Interviewer: One helix of the target, a Halobacteriales thioredoxin (thiol reductase), carries a glutamate that the antibody's CDR-H2 loop wraps around. The target sequence is: MSVSLMDFHADWCGPCKTQDPILDELKNDWGDRFDLEKVNVDEEQDVANEYQVRSLPTLIVENDDGVVERFVGVTQREDIEDALERAGA

The starting antibody Fv, numbered sequentially along each chain, is: VH: EVKLVESGGGLVQPGGSRKLSCAASGFTFRRYVMAWVRQAPGKGPEWVAFILRILGITYYADTVTGRFTISRENAKNTLYLEMSSLRSEDTAMYYCARRGPGDTWGKILDYWGQGTSVTVSS VL: DVVMTQTPLSLPVSLGDQASISCRSSQSLVTSTGNTFLHWYLQKPGQSPKLLIYKVSNRFSGVPDRFSGSGSGTDFTLKISRVEAEDLGVYFCSQSSQNPPTFGGGTKLEIK

The predicted pose of the binder on its target:
Amino acid sequence: MSVSLMDFHADWCGPCKTQDPILDELKNDWGDRFDLEKVNVDEEQDVANEYQVRSLPTLIVENDDGVVERFVGVTQREDIEDALERAGA
Amino acid sequence: EVKLVESGGGLVQPGGSRKLSCAASGFTFRRYVMAWVRQAPGKGPEWVAFILRILGITYYADTVTGRFTISRENAKNTLYLEMSSLRSEDTAMYYCARRGPGDTWGKILDYWGQGTSVTVSS
Amino acid sequence: DVVMTQTPLSLPVSLGDQASISCRSSQSLVTSTGNTFLHWYLQKPGQSPKLLIYKVSNRFSGVPDRFSGSGSGTDFTLKISRVEAEDLGVYFCSQSSQNPPTFGGGTKLEIK
Repeated sequence: MSVSLMDFHADWCGPCKTQDPILDELKNDWGDRFDLEKVNVDEEQDVANEYQVRSLPTLIVENDDGVVERFVGVTQREDIEDALERAGA
Repeated sequence: EVKLVESGGGLVQPGGSRKLSCAASGFTFRRYVMAWVRQAPGKGPEWVAFILRILGITYYADTVTGRFTISRENAKNTLYLEMSSLRSEDTAMYYCARRGPGDTWGKILDYWGQGTSVTVSS
Repeated sequence: DVVMTQTPLSLPVSLGDQASISCRSSQSLVTSTGNTFLHWYLQKPGQSPKLLIYKVSNRFSGVPDRFSGSGSGTDFTLKISRVEAEDLGVYFCSQSSQNPPTFGGGTKLEIK
């Protein structure tokens, strides 16, 4: 089961700066158990629109079966970890 | 280890139809926007179509809109191009390509297959 | 669509020469984030294009350091400091700053 965490962000997004260290620590601790994908909404508007991202930051946990969880706003590590476990990471 | 292998090309009469396939391996196919790009003999490449990841939203070059349909089957790691109402100017090598993410790679078409040739008879 | 214009169309060289290829875009390639998505490919005879340089100046994995890219805005250059036989083929610039992505017409690097 391939698991990914998508981080939709932009350079102008202040709260995204708060989210970044949380994701960095999570990726460092979990390693290859999931893939961290950073999507700049100003550069990949088509992908952001496909996932219906309307505010930032938005996190999406996805596996081979589809979207498992969506978080809008700064999201704490524990909630992200629970979603990753449910996705099969 | 990324591989993209096109098939389904050949000789077609004007006004005819053809369906191309691209088998993908060595990467998580569902995570990538996929493209078809064509190259007429002696010319630069021309983007033909994109297909997005989960809803399969599609974008087409003006030169093919209404005649070509891009599609994907994520469970089979396969990309398709259905071509209809073919014209002599559609004669080209057709490549399957993967679009890299914008943040790091600038949405570059980073890996291309070897291509499959479509010739619309003169 | 952004038009990409390459010069020269053909560039005959001797092995060991420096080569320089120009690419000009019809519009600025600077995105709203300040990035410039201008890329270079090499297509050897009978092969598909292979990525050489992405985002103006970054060498793709396995690309020798004799290849360098530069430029800004609308004017870009690919340089090869010492041409080797494996460098012969057709070079394409491309942009992905705006949809649709577009490509130059190519520059053929060939032996004199």

What surrounds that glutamate?

Designer: It is Glu50, beside Tyr51, on a very acidic face. All structures and outcomes here are computed, with no experimental check. Each trial is compared with the template, the best design so far.

Interviewer: Heavy-chain Ile54 lies against the target's Glu50 and Tyr51. Would I54R make a stronger or weaker candidate?

Designer: Much stronger, the prediction suggests, and it becomes the template. Arg54 keeps the backbone hydrogen bond to Glu50 and touches Tyr51 and Val67. A longer, unbranched side chain may fit better, but the contacts hardly explain so large a gain.

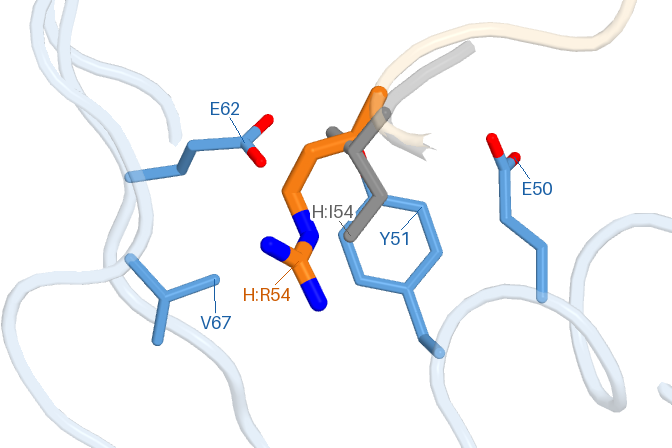
Heavy-chain I54R near Glu50, Tyr51 and Val67, with the old side chain gray, the new one orange and target residues blue. Dashes in these pictures mark polar contacts in a single prediction; the text goes by what most predictions agree on, which may be fewer bonds.

Interviewer: Heavy-chain Leu55 contacts the target's Glu50, and light-chain Phe37 its Glu43. Describe the change in predicted affinity with L55G and F37L.

Designer: It rises, and both carry forward. Gly55 only grazes Glu50 and Leu37 has no lasting contact, while Arg54 now rests against Glu50. These contacts offer no clear explanation.

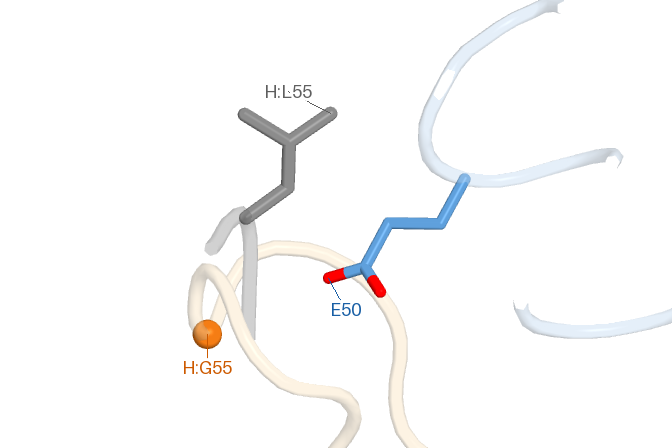
Heavy-chain L55G beside the target's Glu50.

Interviewer: Next come heavy-chain T28V, R99Y, G102R and D103W. On the target, Thr28 brushes Ser2 and Asp35, Arg99 salt-bridges Glu44 and Asp46, Gly102 hydrogen-bonds Glu44, and Asp103 touches Asn40. Is binding tighter?

Designer: No, predicted binding is far weaker, so the template stays. Val28 meets Ser2 and Trp103 meets Asp46, but Tyr99 and Arg102 hold almost nothing. Losing CDR-H3's salt bridges is a plausible cause.

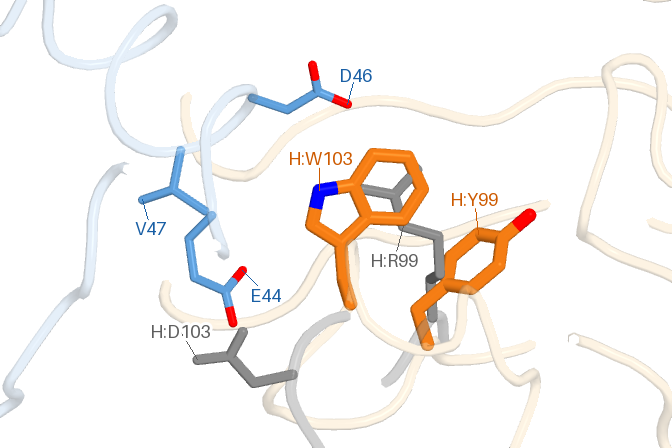
Heavy-chain D103W and R99Y near Glu44, Asp46 and Val47, with the old binder laid onto the new pose.

Interviewer: Now heavy-chain R54M, G55L, G56Y and P101R. Arg54 contacts the target's Glu50 and Tyr51, Gly55 skims Glu50, Gly56 has no stable contact, and Pro101 skims Glu44. Worse or better?

Designer: Better, the prediction says, and all four enter the template. Met54 keeps Arg54's contacts, the backbones of Leu55 and Tyr56 hydrogen-bond Glu50, and Arg101 salt-bridges Asp35 and Glu37. Both the backbone bonds and the charge pairing could help.

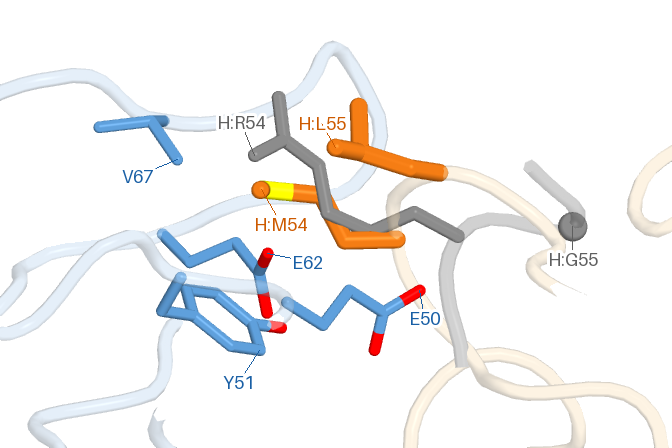
Heavy-chain R54M and G55L near the target's Glu50, Tyr51 and Val67.

Interviewer: Heavy-chain Tyr59 rests on the target's Asp46, and Arg101 has those salt bridges. Is binding preserved, improved or reduced after Y59R and R101I?

Designer: Sharply reduced, as modelled, so neither is kept. Arg59 finds no partner, and Ile101 touches Glu37 and Val47 but cannot pair with their neighbourhood's negative charge. Positive charge probably helps only where it reaches an acid.

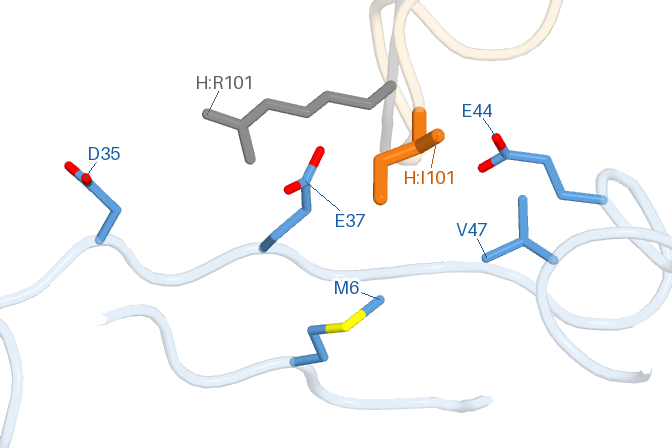
Heavy-chain R101I near the target's Asp35, Glu37 and Val47.

Interviewer: Heavy-chain Arg30 hydrogen-bonds the target's Ser2 and salt-bridges Glu62 and Asp64, while light-chain Ser32 brushes Asp42. Do R30Y and S32G give a weaker or stronger partner?

Designer: Weaker, it appears from the prediction, and both are dropped. Tyr30 hydrogen-bonds Ser2, Asn63 and Asp64, and Gly32 loses touch. Neutral hydrogen bonds may not make up for the salt bridges.

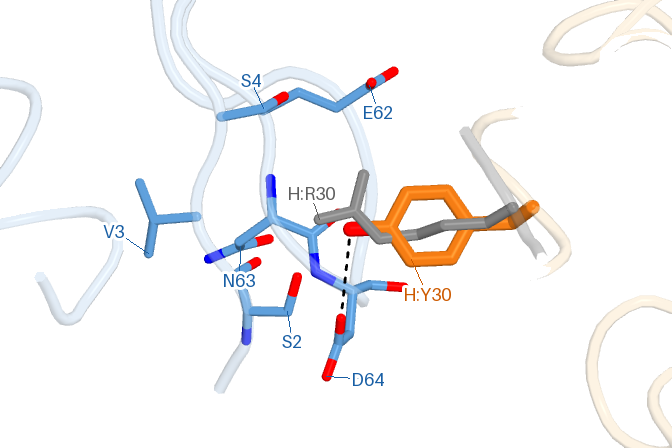
Heavy-chain R30Y near the target's Ser2, Glu62, Asn63 and Asp64.

Interviewer: Heavy-chain Asp103 hydrogen-bonds the target's His9, Lys38 and Asn40. Would D103T, with R30G removing that same arginine, make a stronger or weaker candidate?

Designer: A weaker predicted candidate, so the template stands. Thr103 loses His9 but adds Glu43 and Glu44. Gly30 holds nothing, and though neighbouring Arg31 takes over Ser2 and Asp64, it abandons Asp35. One arginine apparently cannot cover both patches.

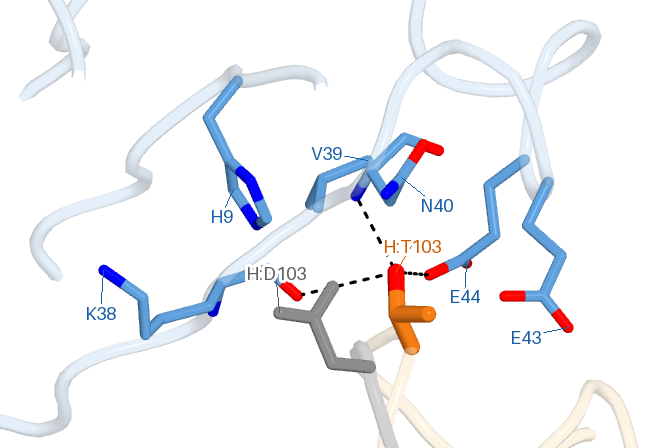
Heavy-chain D103T near the target's His9, Lys38, Asn40 and Glu44.

Interviewer: Describe the predicted change with heavy-chain R30Y and R101F, replacing the arginines paired with the target's Glu62 and Asp64, and Asp35 and Glu37.

Designer: Predicted affinity falls steeply, and neither stays. Tyr30 and Phe101 still touch their patches, but without salt bridges, and CDR-H2 loosens around Glu50. R30Y cost less alongside S32G, which points toward Arg101 mattering.

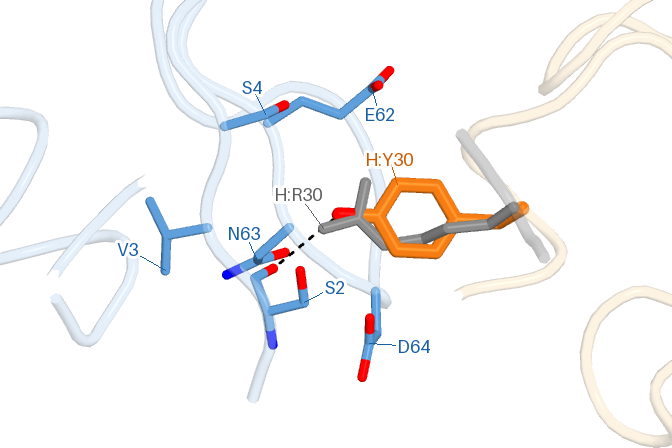
Heavy-chain R30Y near the target's Ser2, Glu62 and Asp64.

Interviewer: Heavy-chain Arg53 lies against the target's Met6, hydrogen-bonds Glu50 and Tyr51, and salt-bridges Glu37. Does R53Q bind more tightly?

Designer: No, modelled binding is weaker, and Arg53 stays. Gln53 keeps the backbone bond to Glu50 and touches Tyr51, but loses Met6, Glu37 and the Tyr51 hydrogen bond. This lone replacement suggests that arginine's reach and charge matter here.

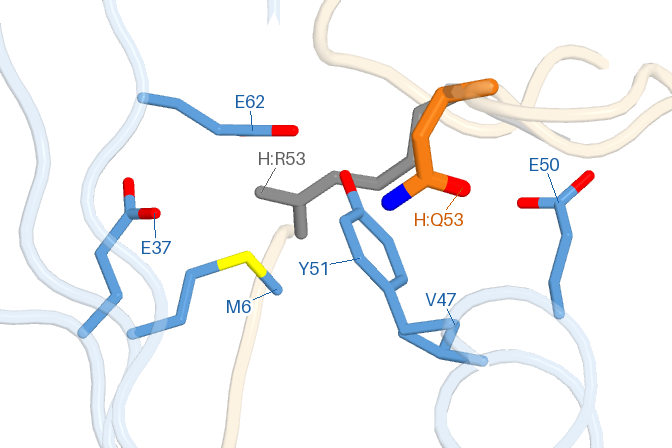
Heavy-chain R53Q near the target's Met6, Glu37 and Tyr51.

Interviewer: Take heavy-chain R30K, Y56K and G102E with light-chain T31S. On the target, Arg30 pairs with Glu62 and Asp64, while Tyr56, Gly102 and Thr31 hydrogen-bond Glu50, Glu44 and Glu43 respectively. Worse or better?

Designer: Much worse in the prediction, and all are discarded. No reliable binding arrangement emerges, so there are no contacts to interpret. Glu102 might be repelled by Glu44, but that is conjecture.

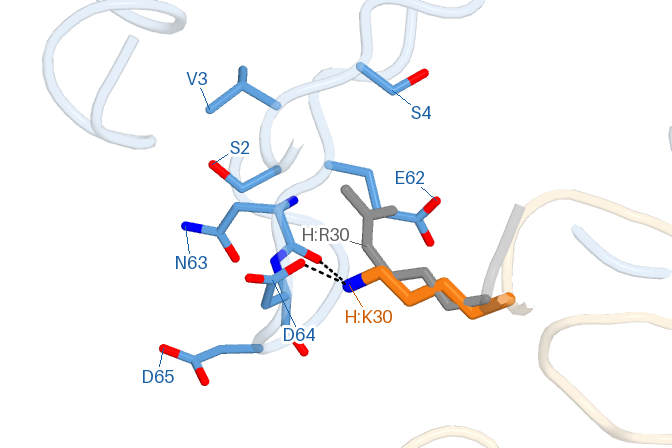
Heavy-chain R30K near the target's Ser2, Glu62 and Asp64.

Interviewer: Next are heavy-chain R30G, L55R and K107Y with light-chain T31D. Besides Arg30's salt bridges, Leu55 holds the target's Glu50, Lys107 its Glu43 and Glu44, and Thr31 its Glu43. Is binding preserved, improved or reduced?

Designer: Greatly reduced, by prediction, leaving the template unchanged. Tyr107 touches Glu43, Glu44 and Asp46, but Gly30 and Arg55 make no lasting contact, and Asp31 scarcely reaches Glu43. Lost charge pairing and an acid facing an acid may both contribute.

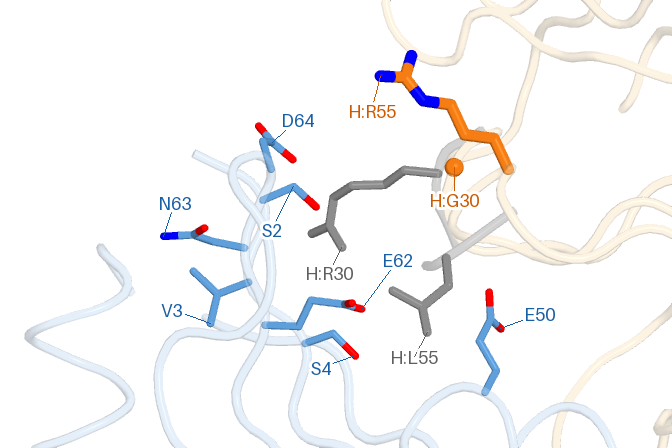
Heavy-chain R30G and L55R near the target's Glu50, Glu62 and Asp64.

Interviewer: Heavy-chain Arg53 spans the target's Met6, Glu37 and Tyr51, and Tyr56's backbone bonds Glu50. Do R53K and Y56H give a weaker or stronger partner?

Designer: A weaker one, computationally, so neither is adopted. His56 keeps its backbone bond and Lys53 the Glu37 salt bridge, but the Met6 contact and Tyr51 hydrogen bond disappear, as with glutamine. Charge alone may be insufficient, though His56 could share the blame.

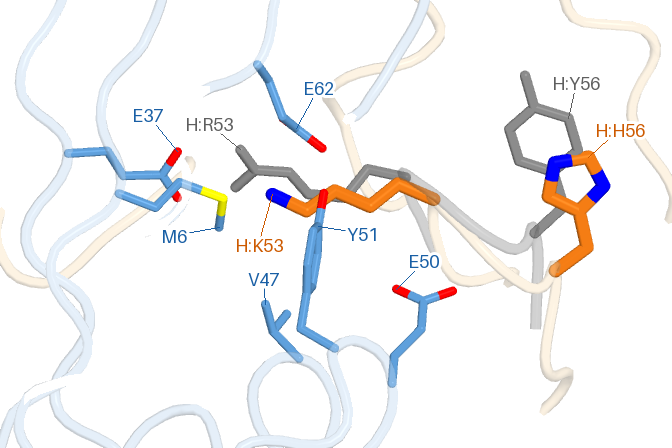
Heavy-chain R53K and Y56H near the target's Met6, Glu37, Glu50 and Tyr51.

Interviewer: Consider heavy-chain M54I, L55G, R101P and W105H. Met54 and Leu55 hold the target's Glu50, Arg101 pairs with Asp35 and Glu37, and Trp105 has no steady contact. A stronger or weaker candidate?

Designer: Far weaker, the modelling suggests, so the template remains. Ile54 keeps methionine's contacts, Gly55 and Pro101 barely reach the target, and His105 stays clear. Undoing earlier gains in both loops probably explains it.

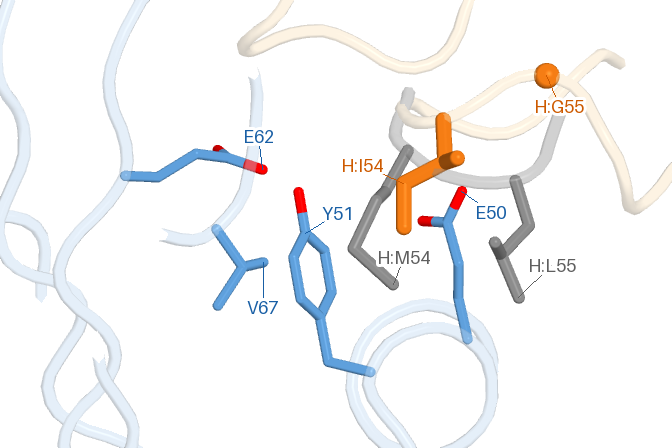
Heavy-chain M54I and L55G near the target's Glu50 and Tyr51.

Interviewer: Heavy-chain Arg31 salt-bridges the target's Asp35 and hydrogen-bonds Val3's backbone. Describe the change in predicted affinity with R31H.

Designer: It holds about steady, and the template keeps Arg31. His31 shifts to Glu62 and Asn63, while Arg30 lets go of Ser2 and Glu62 and Thr28 picks up Ser2. This edge seems able to trade contacts.

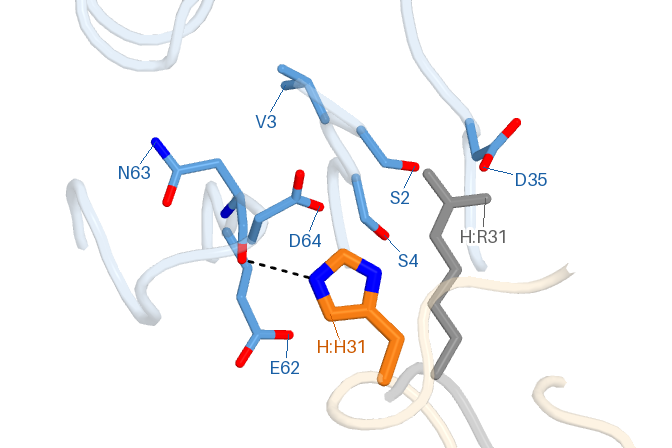
Heavy-chain R31H near the target's Val3, Asp35, Glu62 and Asn63.

Interviewer: Take heavy-chain L52R, L55R and R101V with light-chain T33N. On the target, Leu52 touches Asp46 and Glu50, Leu55 holds Glu50, Arg101 pairs with Asp35 and Glu37, and Thr33 contacts Asp42 and Glu43. Is binding tighter?

Designer: No, it is expected to be far weaker, and none is kept. The antibody sits differently, with Arg52 at Ser2 and Asp64, Val101 at Glu50 and Tyr51, and Arg55 and Asn33 unengaged. Together they appear to disrupt the original fit.

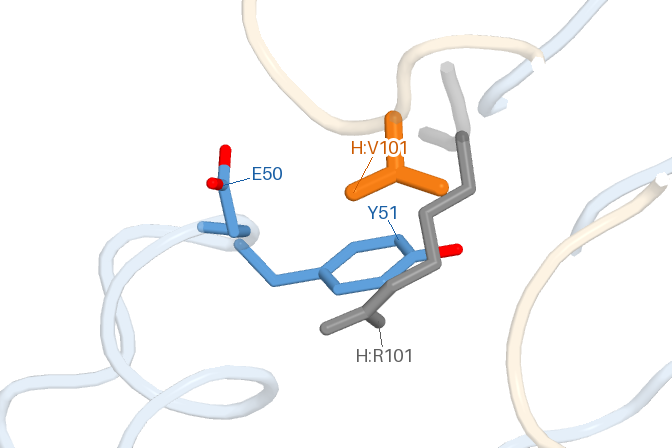
Heavy-chain R101V near Glu50 and Tyr51, with the old binder laid onto the new pose.

Interviewer: Which design comes out best?

Designer: The fourth trial's, carrying heavy-chain I54M, G56Y and P101R and light-chain F37L. It is predicted to bind far better than the start, with a confidently modelled interface. Its sequence is: VH: EVKLVESGGGLVQPGGSRKLSCAASGFTFRRYVMAWVRQAPGKGPEWVAFILRMLYITYYADTVTGRFTISRENAKNTLYLEMSSLRSEDTAMYYCARRGRGDTWGKILDYWGQGTSVTVSS VL: DVVMTQTPLSLPVSLGDQASISCRSSQSLVTSTGNTLLHWYLQKPGQSPKLLIYKVSNRFSGVPDRFSGSGSGTDFTLKISRVEAEDLGVYFCSQSSQNPPTFGGGTKLEIK

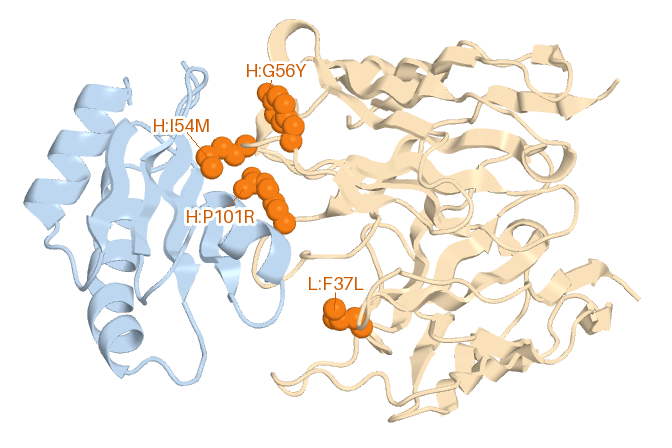
The final complex, with the target pale blue, the binder pale orange and side chains differing from the start as orange spheres.

Interviewer: What does this target want from a binder?

Designer: The predictions favor well-placed positive charge: heavy-chain Arg30 at the target's Glu62 and Asp64, Arg99 at Glu44 and Asp46, Arg101 at Asp35 and Glu37, and Arg53 reaching Glu37, Met6 and Tyr51. Only Arg53's value is shown by a lone replacement, although every trial removing Arg101 fares far worse. Heavy-chain position 31 tolerates histidine.

They also favor CDR-H2 backbone bonds around the target's Glu50, with a long side chain at heavy-chain 54, and neutral polar light-chain residues at 31, 33 and 35 facing Glu43. They argue against swapping the key arginines for neutral groups, adding acids beside Glu43 or Glu44, and placing arginine at heavy-chain 55 or 59, where it finds no partner.